Biochemist: The site on this DUF3847 domain-containing protein mixes greasy helical surface with acidic and basic side chains. How does a binder cover the nonpolar part without stranding a charge?

The target is: MEALNRKPDLSPRRSMMLDEQTRIEEIGMTVREQRRIACDKHLSDEDKGLCVIAAKILVNGQRIVFDDLMDCFTTEELEKITAFLFPDKAEDGEKKA

The starting design, an 84-residue helical minibinder, is: SKEEYERKTERVLRKERRILRRIRELAGDADDVERVIKRLEREFEEIKRRGAPEEVVKRYAFKVLMIFAYFANLLEVAEEEANN

Computed backbone of the complex, before any changes:
Amino acid sequence: MEALNRKPDLSPRRSMMLDEQTRIEEIGMTVREQRRIACDKHLSDEDKGLCVIAAKILVNGQRIVFDDLMDCFTTEELEKITAFLFPDKAEDGEKKA
Amino acid sequence: SKEEYERKTERVLRKERRILRRIRELAGDADDVERVIKRLEREFEEIKRRGAPEEVVKRYAFKVLMIFAYFANLLEVAEEEANN
Repeated sequence: MEALNRKPDLSPRRSMMLDEQTRIEEIGMTVREQRRIACDKHLSDEDKGLCVIAAKILVNGQRIVFDDLMDCFTTEELEKITAFLFPDKAEDGEKKA
Repeated sequence: SKEEYERKTERVLRKERRILRRIRELAGDADDVERVIKRLEREFEEIKRRGAPEEVVKRYAFKVLMIFAYFANLLEVAEEEANN
């Protein structure tokens, strides 16, 4: 056998409801996807962030693409999704009024 | 009101500066990170200088958020590799 017969566990890890009709689920991102995004010289730093989010979520059980994030969510909704994906790095609780 | 607008704008910009600081802390002294941070700081100062309308502040906040998401993911990958 020449190829490894192993598949990554990309089952949903956890979920949130963005609204009453929209479930966001966190999934793992493959090494191939990570390298593709990091090495794409034509993506802006901002677009790389969008690609990461698109690669790490299911929306109502379905994979989405970059353009879906651009066209189907408000910036406030993307903020909620980002905080959901990276809660310990967002440090929202350290904000001082 | 003018006071309400200034309070909302100050809160948003304070959050974005905190996120920028966090990105720098997570990524260290890498030249690519420094380039990105310097660009975002220039844009921040321009917003403050112009007294930016709400949509300009929101676009800036979106940009910072997406760059944060990218670097946050890179750090998670690095942390997972270090722990294995």

Structural biologist: Every structure and outcome here is computed, and nothing is measured. The binder's third helix lies across the target's Leu50, Ile53, Leu78 and Phe86, while its other helices offer basic side chains to nearby acids. All mutations are in the binder, and the starting design is the current lead.

Biochemist: How do Tyr70Thr, Val77Asn and Glu79Trp together affect the favourability of binding?

Structural biologist: It is predicted to fall sharply, and no reliable complex emerges. In the lead's third helix, Tyr70 rests against target Lys48, Val77 grazes target Gln34, and Glu79 pairs with target Lys89. Threonine has less reach and tryptophan has no charge, but either loss is only a possible cause.

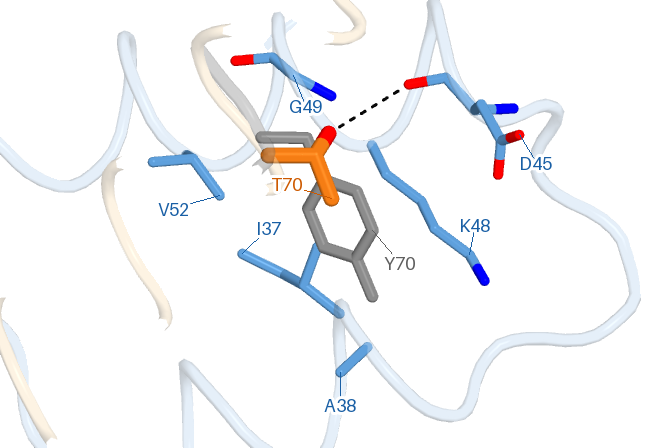
Tyr70Thr near target Asp45, Lys48 and Val52, with the old side chain gray, the new one orange and target residues blue. Dashes in these pictures mark polar contacts in a single prediction; only those that persist from model to model count as bonds in the text.

Biochemist: How would you classify binding with Val36Ala, Glu76Pro and Glu79Tyr?

Structural biologist: Greatly decreased, by prediction, with no dependable pose. Val36, in the second helix, and Glu76 only brush the target, but proline tends to disrupt helices, and the binder again gives up its salt bridge to target Lys89.

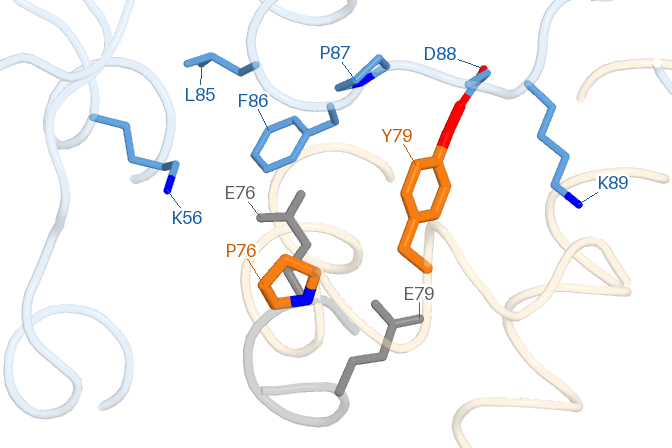
Glu76Pro and Glu79Tyr near target Lys56, Phe86 and Lys89.

Biochemist: Would a variant with Arg39Lys, Ile67Thr and Phe68Lys bind more weakly or more strongly than the current lead?

Structural biologist: More weakly, the model suggests, and its placement is uncertain. The lead's Arg39 and Ile67 meet target Asp45 and Glu46, while Phe68 covers target Thr82, Phe86 and Lys89. Replacing that ring with a positive charge looks costly, though it isn't tested alone.

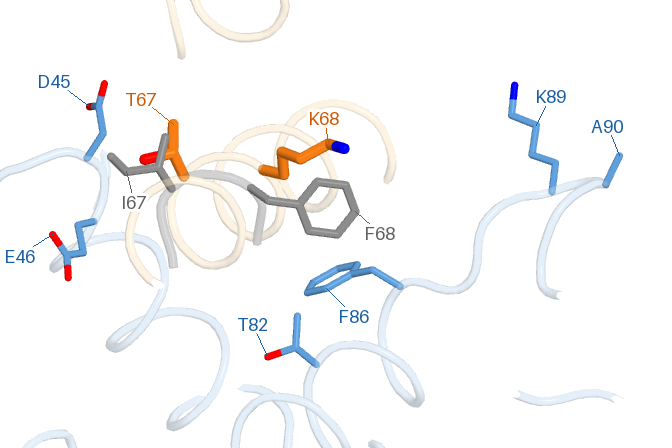
Ile67Thr and Phe68Lys with target Asp45, Glu46, Thr82, Phe86 and Lys89.

Biochemist: Would you expect Lys58Glu, Lys63Arg and Asn73Val to destabilise the complex?

Structural biologist: Yes, it is predicted to be less stable. Glu58 makes no lasting contact, and Arg63 lies against target Glu46 as the lysine does. Val73 adds target Gln34 and Lys56 to its neighbours, but binder Phe62 leaves target Leu50 and binder Phe68 leaves target Thr82. Those losses may outweigh the gain.

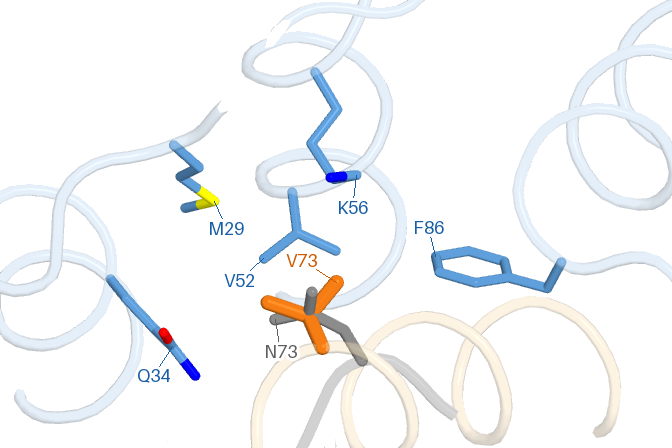
Asn73Val among target Gln34, Val52, Lys56 and Phe86.

Biochemist: Do Phe62Leu, Lys63Met and Ala69Leu add up to a gain in affinity?

Structural biologist: No, predicted affinity drops steeply, with no credible docking. The lead's Phe62 spans target Leu50, Thr75 and Leu78, Lys63 lies by target Glu46, and Ala69 sits against target Ile53. The variant shrinks the first, neutralises the second and may crowd the third.

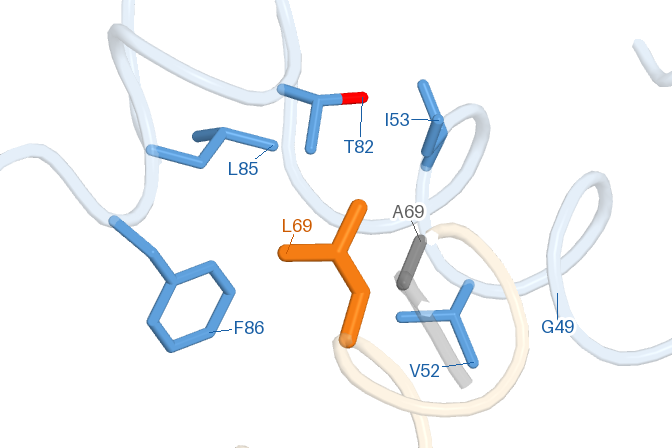
Ala69Leu near target Gly49, Ile53 and Phe86.

Biochemist: What does Glu76Asp do to the favourability of binding?

Structural biologist: It is computed to stay about level, so the lead stands. The glutamate skims target Lys56, Phe86 and Lys89. The shorter aspartate pairs with Lys89 but approaches target Asp88, so attraction and repulsion may cancel.

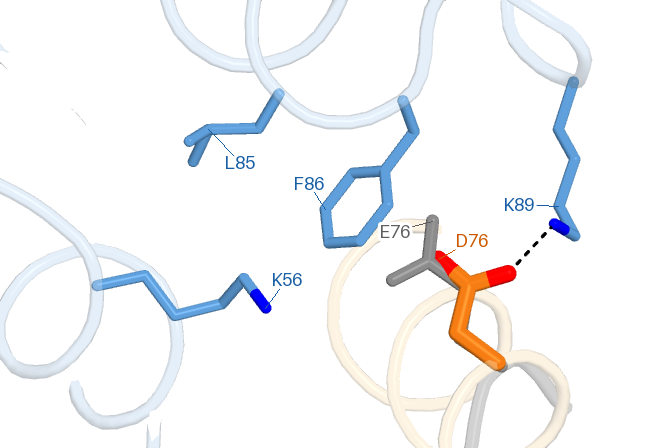
Glu76Asp near target Lys56, Phe86 and Lys89.

Biochemist: With Val36Ile, Phe68Ile and Phe71Leu, is binding increased, decreased or unchanged?

Structural biologist: Increased, in the prediction, and this becomes the current lead. The larger Ile36 settles against target Asp45, Ile68 keeps only a faint touch on target Thr82, and position 71 has no steady contact either way. The binder shifts, and its first-helix Lys8 and Lys15 form salt bridges with target Glu79 and Asp88. These may offset some lost third-helix packing, but no single mutation can take the credit.

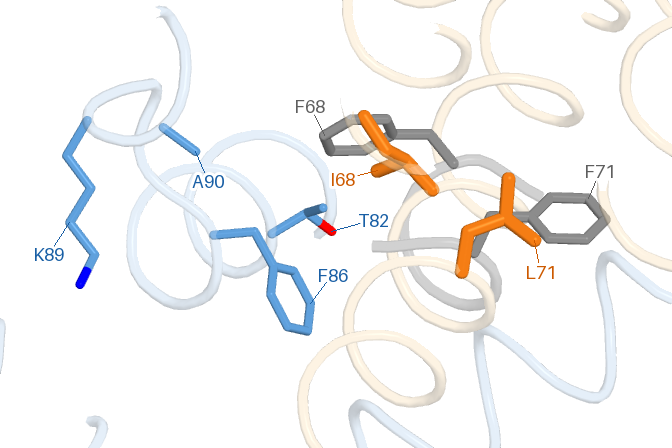
Phe68Ile and Phe71Leu near target Thr82, Phe86 and Lys89.

Biochemist: Would Tyr70Arg bind more weakly or more strongly?

Structural biologist: More weakly, the prediction says. Arginine keeps the tyrosine's contact with target Lys48 and gains a salt bridge to target Asp45, yet brings positive charge close to that lysine. A neutral ring probably suits the spot because it covers the lysine's hydrocarbon stem without repulsion.

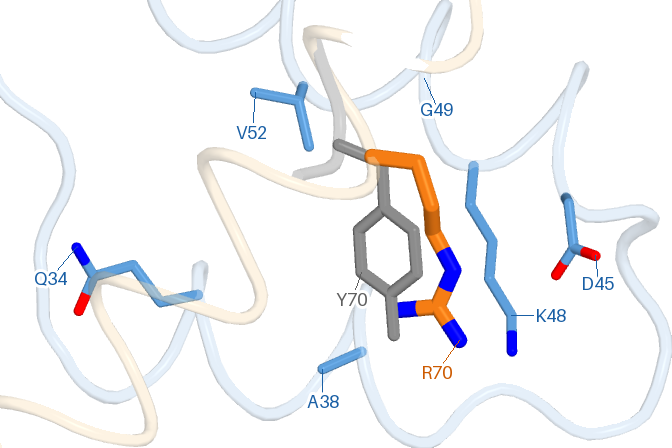
Tyr70Arg beside target Asp45 and Lys48.

Biochemist: Should Lys38Asp, Phe62Arg and Asn73His destabilise the complex?

Structural biologist: Yes, modelled stability falls. Position 38 stays clear of the target. His73 reaches beyond target Gln34 and Val52 to Met29 and Phe86, but Arg62 keeps only target Thr75 and lets go of Leu78. Trading a nonpolar ring for a charge there is a plausible cause.

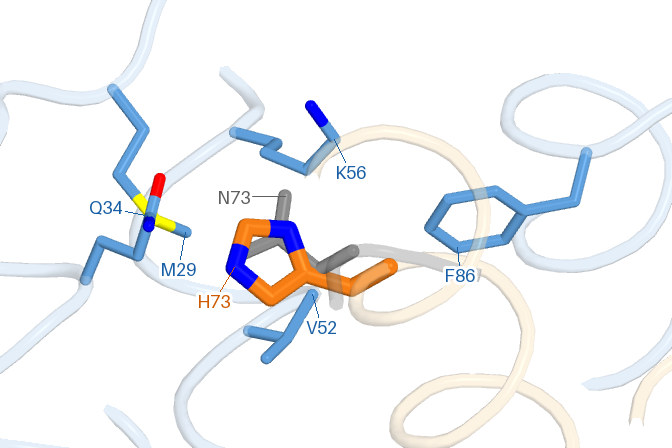
Asn73His among target Met29, Gln34, Val52 and Phe86.

Biochemist: Is the combination of Lys15Arg, Ile36Tyr and Lys63Arg a gain for affinity?

Structural biologist: No, it lowers predicted affinity. Arg15 keeps the lysine's salt bridge to target Asp88 and its backbone hydrogen bonds to target Phe86 and Pro87, and adds some packing. Tyr36 and Arg63 still meet target Asp45 and Glu46, respectively. The contacts don't explain the decline.

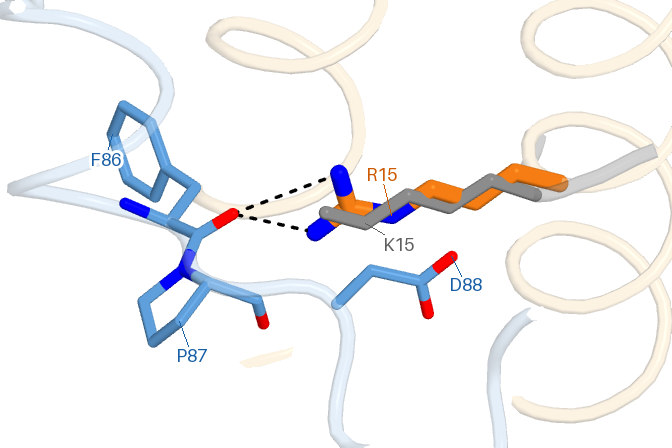
Lys15Arg beside target Phe86, Pro87 and Asp88.

Biochemist: How does the favourability of binding respond to Arg18Met, Asn73Gln and Leu74Phe?

Structural biologist: It is expected to plunge, and the binder finds no convincing position. Of the original residues, only Asn73 steadily touches the target, at Gln34 and Val52. Glutamine may fit poorly there, or the other mutations may disturb the binder itself.

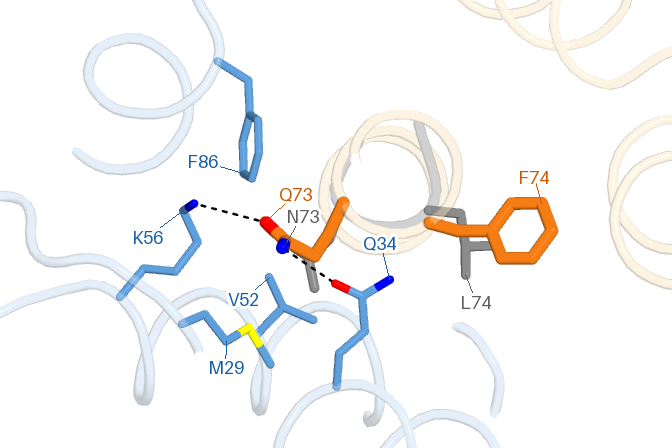
Asn73Gln and Leu74Phe near target Gln34, Val52 and Phe86.

Biochemist: How would you classify Ile67Thr alone?

Structural biologist: Predicted binding is essentially unchanged, and the lead stays. Isoleucine presses against target Asp45 and Glu46, whereas the smaller threonine hardly reaches them. Nonpolar contact with those acids apparently contributes little.

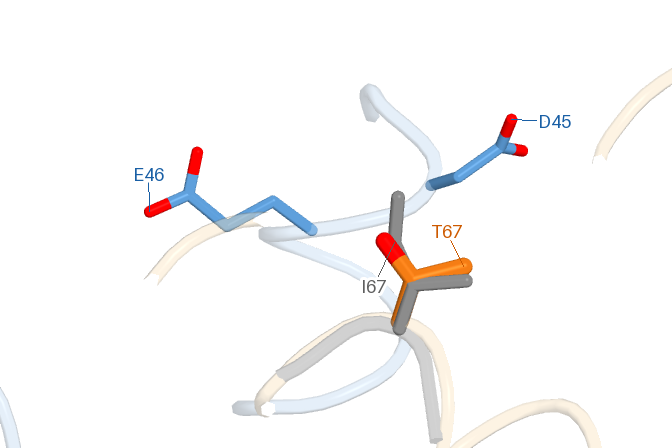
Ile67Thr beside target Asp45 and Glu46.

Biochemist: Would Glu16Met, Ile67Thr and Glu76Arg together bind more weakly or more strongly?

Structural biologist: More strongly, by computation, giving a new current lead. Position 16 has no steady contact, and Thr67 again loosens contact with the acids. Arg76 gives up the glutamate's salt bridge to target Lys56 and sits near that like charge, but it lies against target Phe86 and hydrogen-bonds to the backbone of target Leu85. I suspect those contacts help, although Met16 could contribute indirectly.

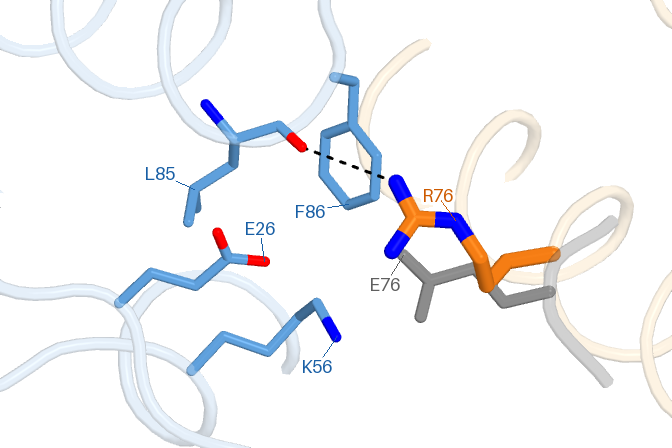
Glu76Arg among target Glu26, Lys56, Leu85 and Phe86.

Biochemist: Would you expect Phe62Leu alone to destabilise the complex?

Structural biologist: Yes, severely, according to the model. Leucine retains target Leu78 but loses Thr75, while binder Met66 leaves target Ile53 and binder Val77 leaves target Gln34. The broad ring seems to seat the whole helix in a way that a smaller nonpolar group cannot.

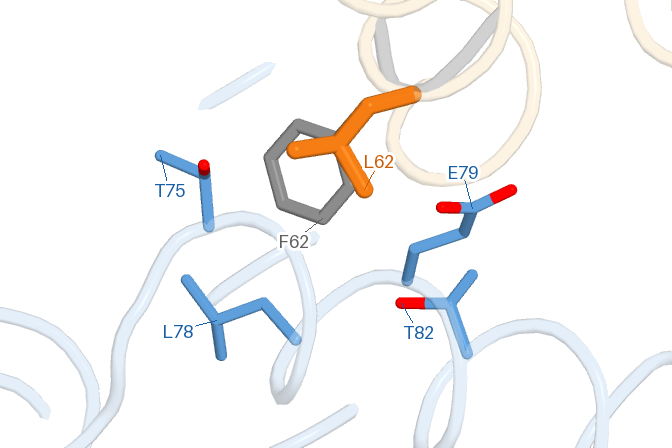
Phe62Leu near target Thr75 and Leu78, with the old binder laid onto the new pose.

Biochemist: Is Ile68Phe a gain-of-affinity mutation?

Structural biologist: Yes, predicted affinity improves, and this becomes the current lead. Isoleucine makes no lasting contact, whereas the restored ring reaches target Thr82 and Phe86, probably burying more nonpolar surface. So the earlier variant containing Phe68Ile may have improved despite that mutation.

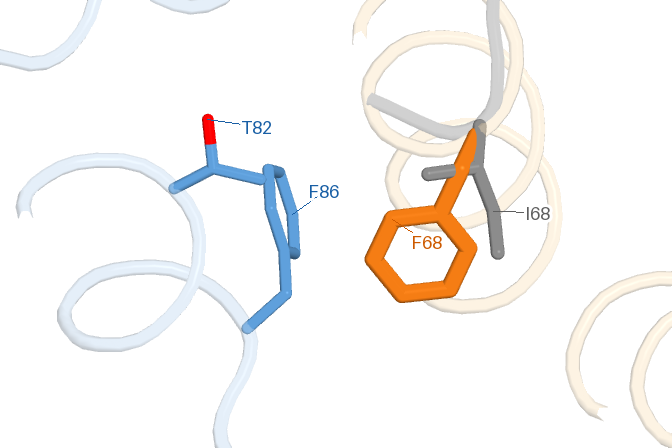
Ile68Phe beside target Thr82 and Phe86.

Biochemist: How does Ala69Glu affect the favourability of binding?

Structural biologist: It goes down heavily in the prediction. Alanine nestles against target Gly49, Ile53 and Phe86. Glutamate keeps these and adds Thr82, but likely wedges an unpaired charge into a tight, largely nonpolar space. Binder Phe68 loses target Thr82, Asn73 loses target Phe86, and Arg76 loses a salt bridge that it makes to target Glu26 in the lead.

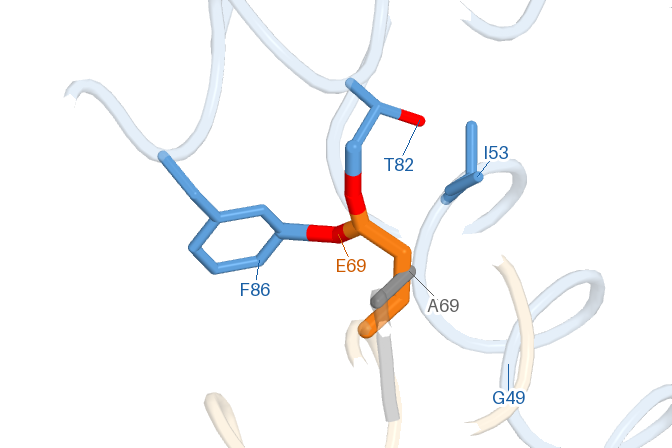
Ala69Glu among target Gly49, Ile53, Thr82 and Phe86.

Biochemist: Do Arg11Ile, Arg59Met and Ala72Val increase binding, decrease it or leave it unchanged?

Structural biologist: A large decrease is predicted. Position 11 trades a slight touch on target Glu79 for packing against Glu94, Met59 forfeits a salt bridge to target Glu46, and Val72 puts extra bulk against target Phe86. The binder shifts, and its Arg18 loses target Asp88. Lost charge pairing and crowding could both contribute.

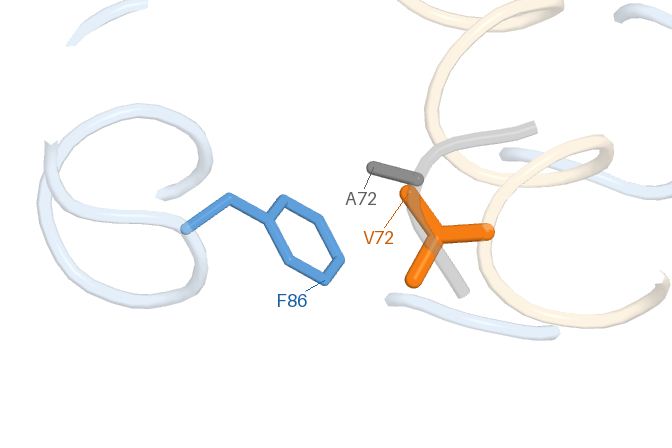
Ala72Val beside target Phe86.

Biochemist: Which design comes out best overall?

Structural biologist: The lead with Phe68 restored, which carries Glu16Met, Val36Ile, Ile67Thr, Phe71Leu and Glu76Arg. Its interface is confidently modelled, and its predicted binding is far better than the starting design's.

Its sequence is: SKEEYERKTERVLRKMRRILRRIRELAGDADDVERIIKRLEREFEEIKRRGAPEEVVKRYAFKVLMTFAYLANLLRVAEEEANN

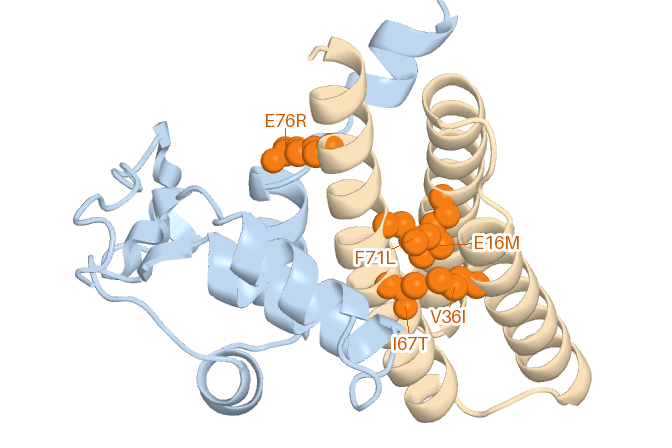
The final complex, with the target pale blue, the binder pale orange and side chains that differ from the start as orange spheres.

Biochemist: What does this target want from a binder?

Structural biologist: The predictions favor a third helix with aromatic rings at 62, against target Thr75 and Leu78, at 68, against target Thr82 and Phe86, and at 70, against target Lys48. Between them, binder Leu65 and Met66 supply nonpolar packing, and a small alanine at 69 fits against target Gly49 and Ile53. Ala72 and Asn73 are worth keeping beside target Phe86, although their replacements only appear in combinations.

Around that core, the best model pairs the binder's bases with the target's acids: Lys8 with Glu79, Lys15 and Arg18 with Asp88, Arg59 with Glu46, and Arg76 with Glu26. Binder position 67 tolerates a smaller polar residue. The predictions argue against shrinking Phe62, putting a large acidic side chain at 69, or placing a positive charge at 70, even when the change brings a new contact.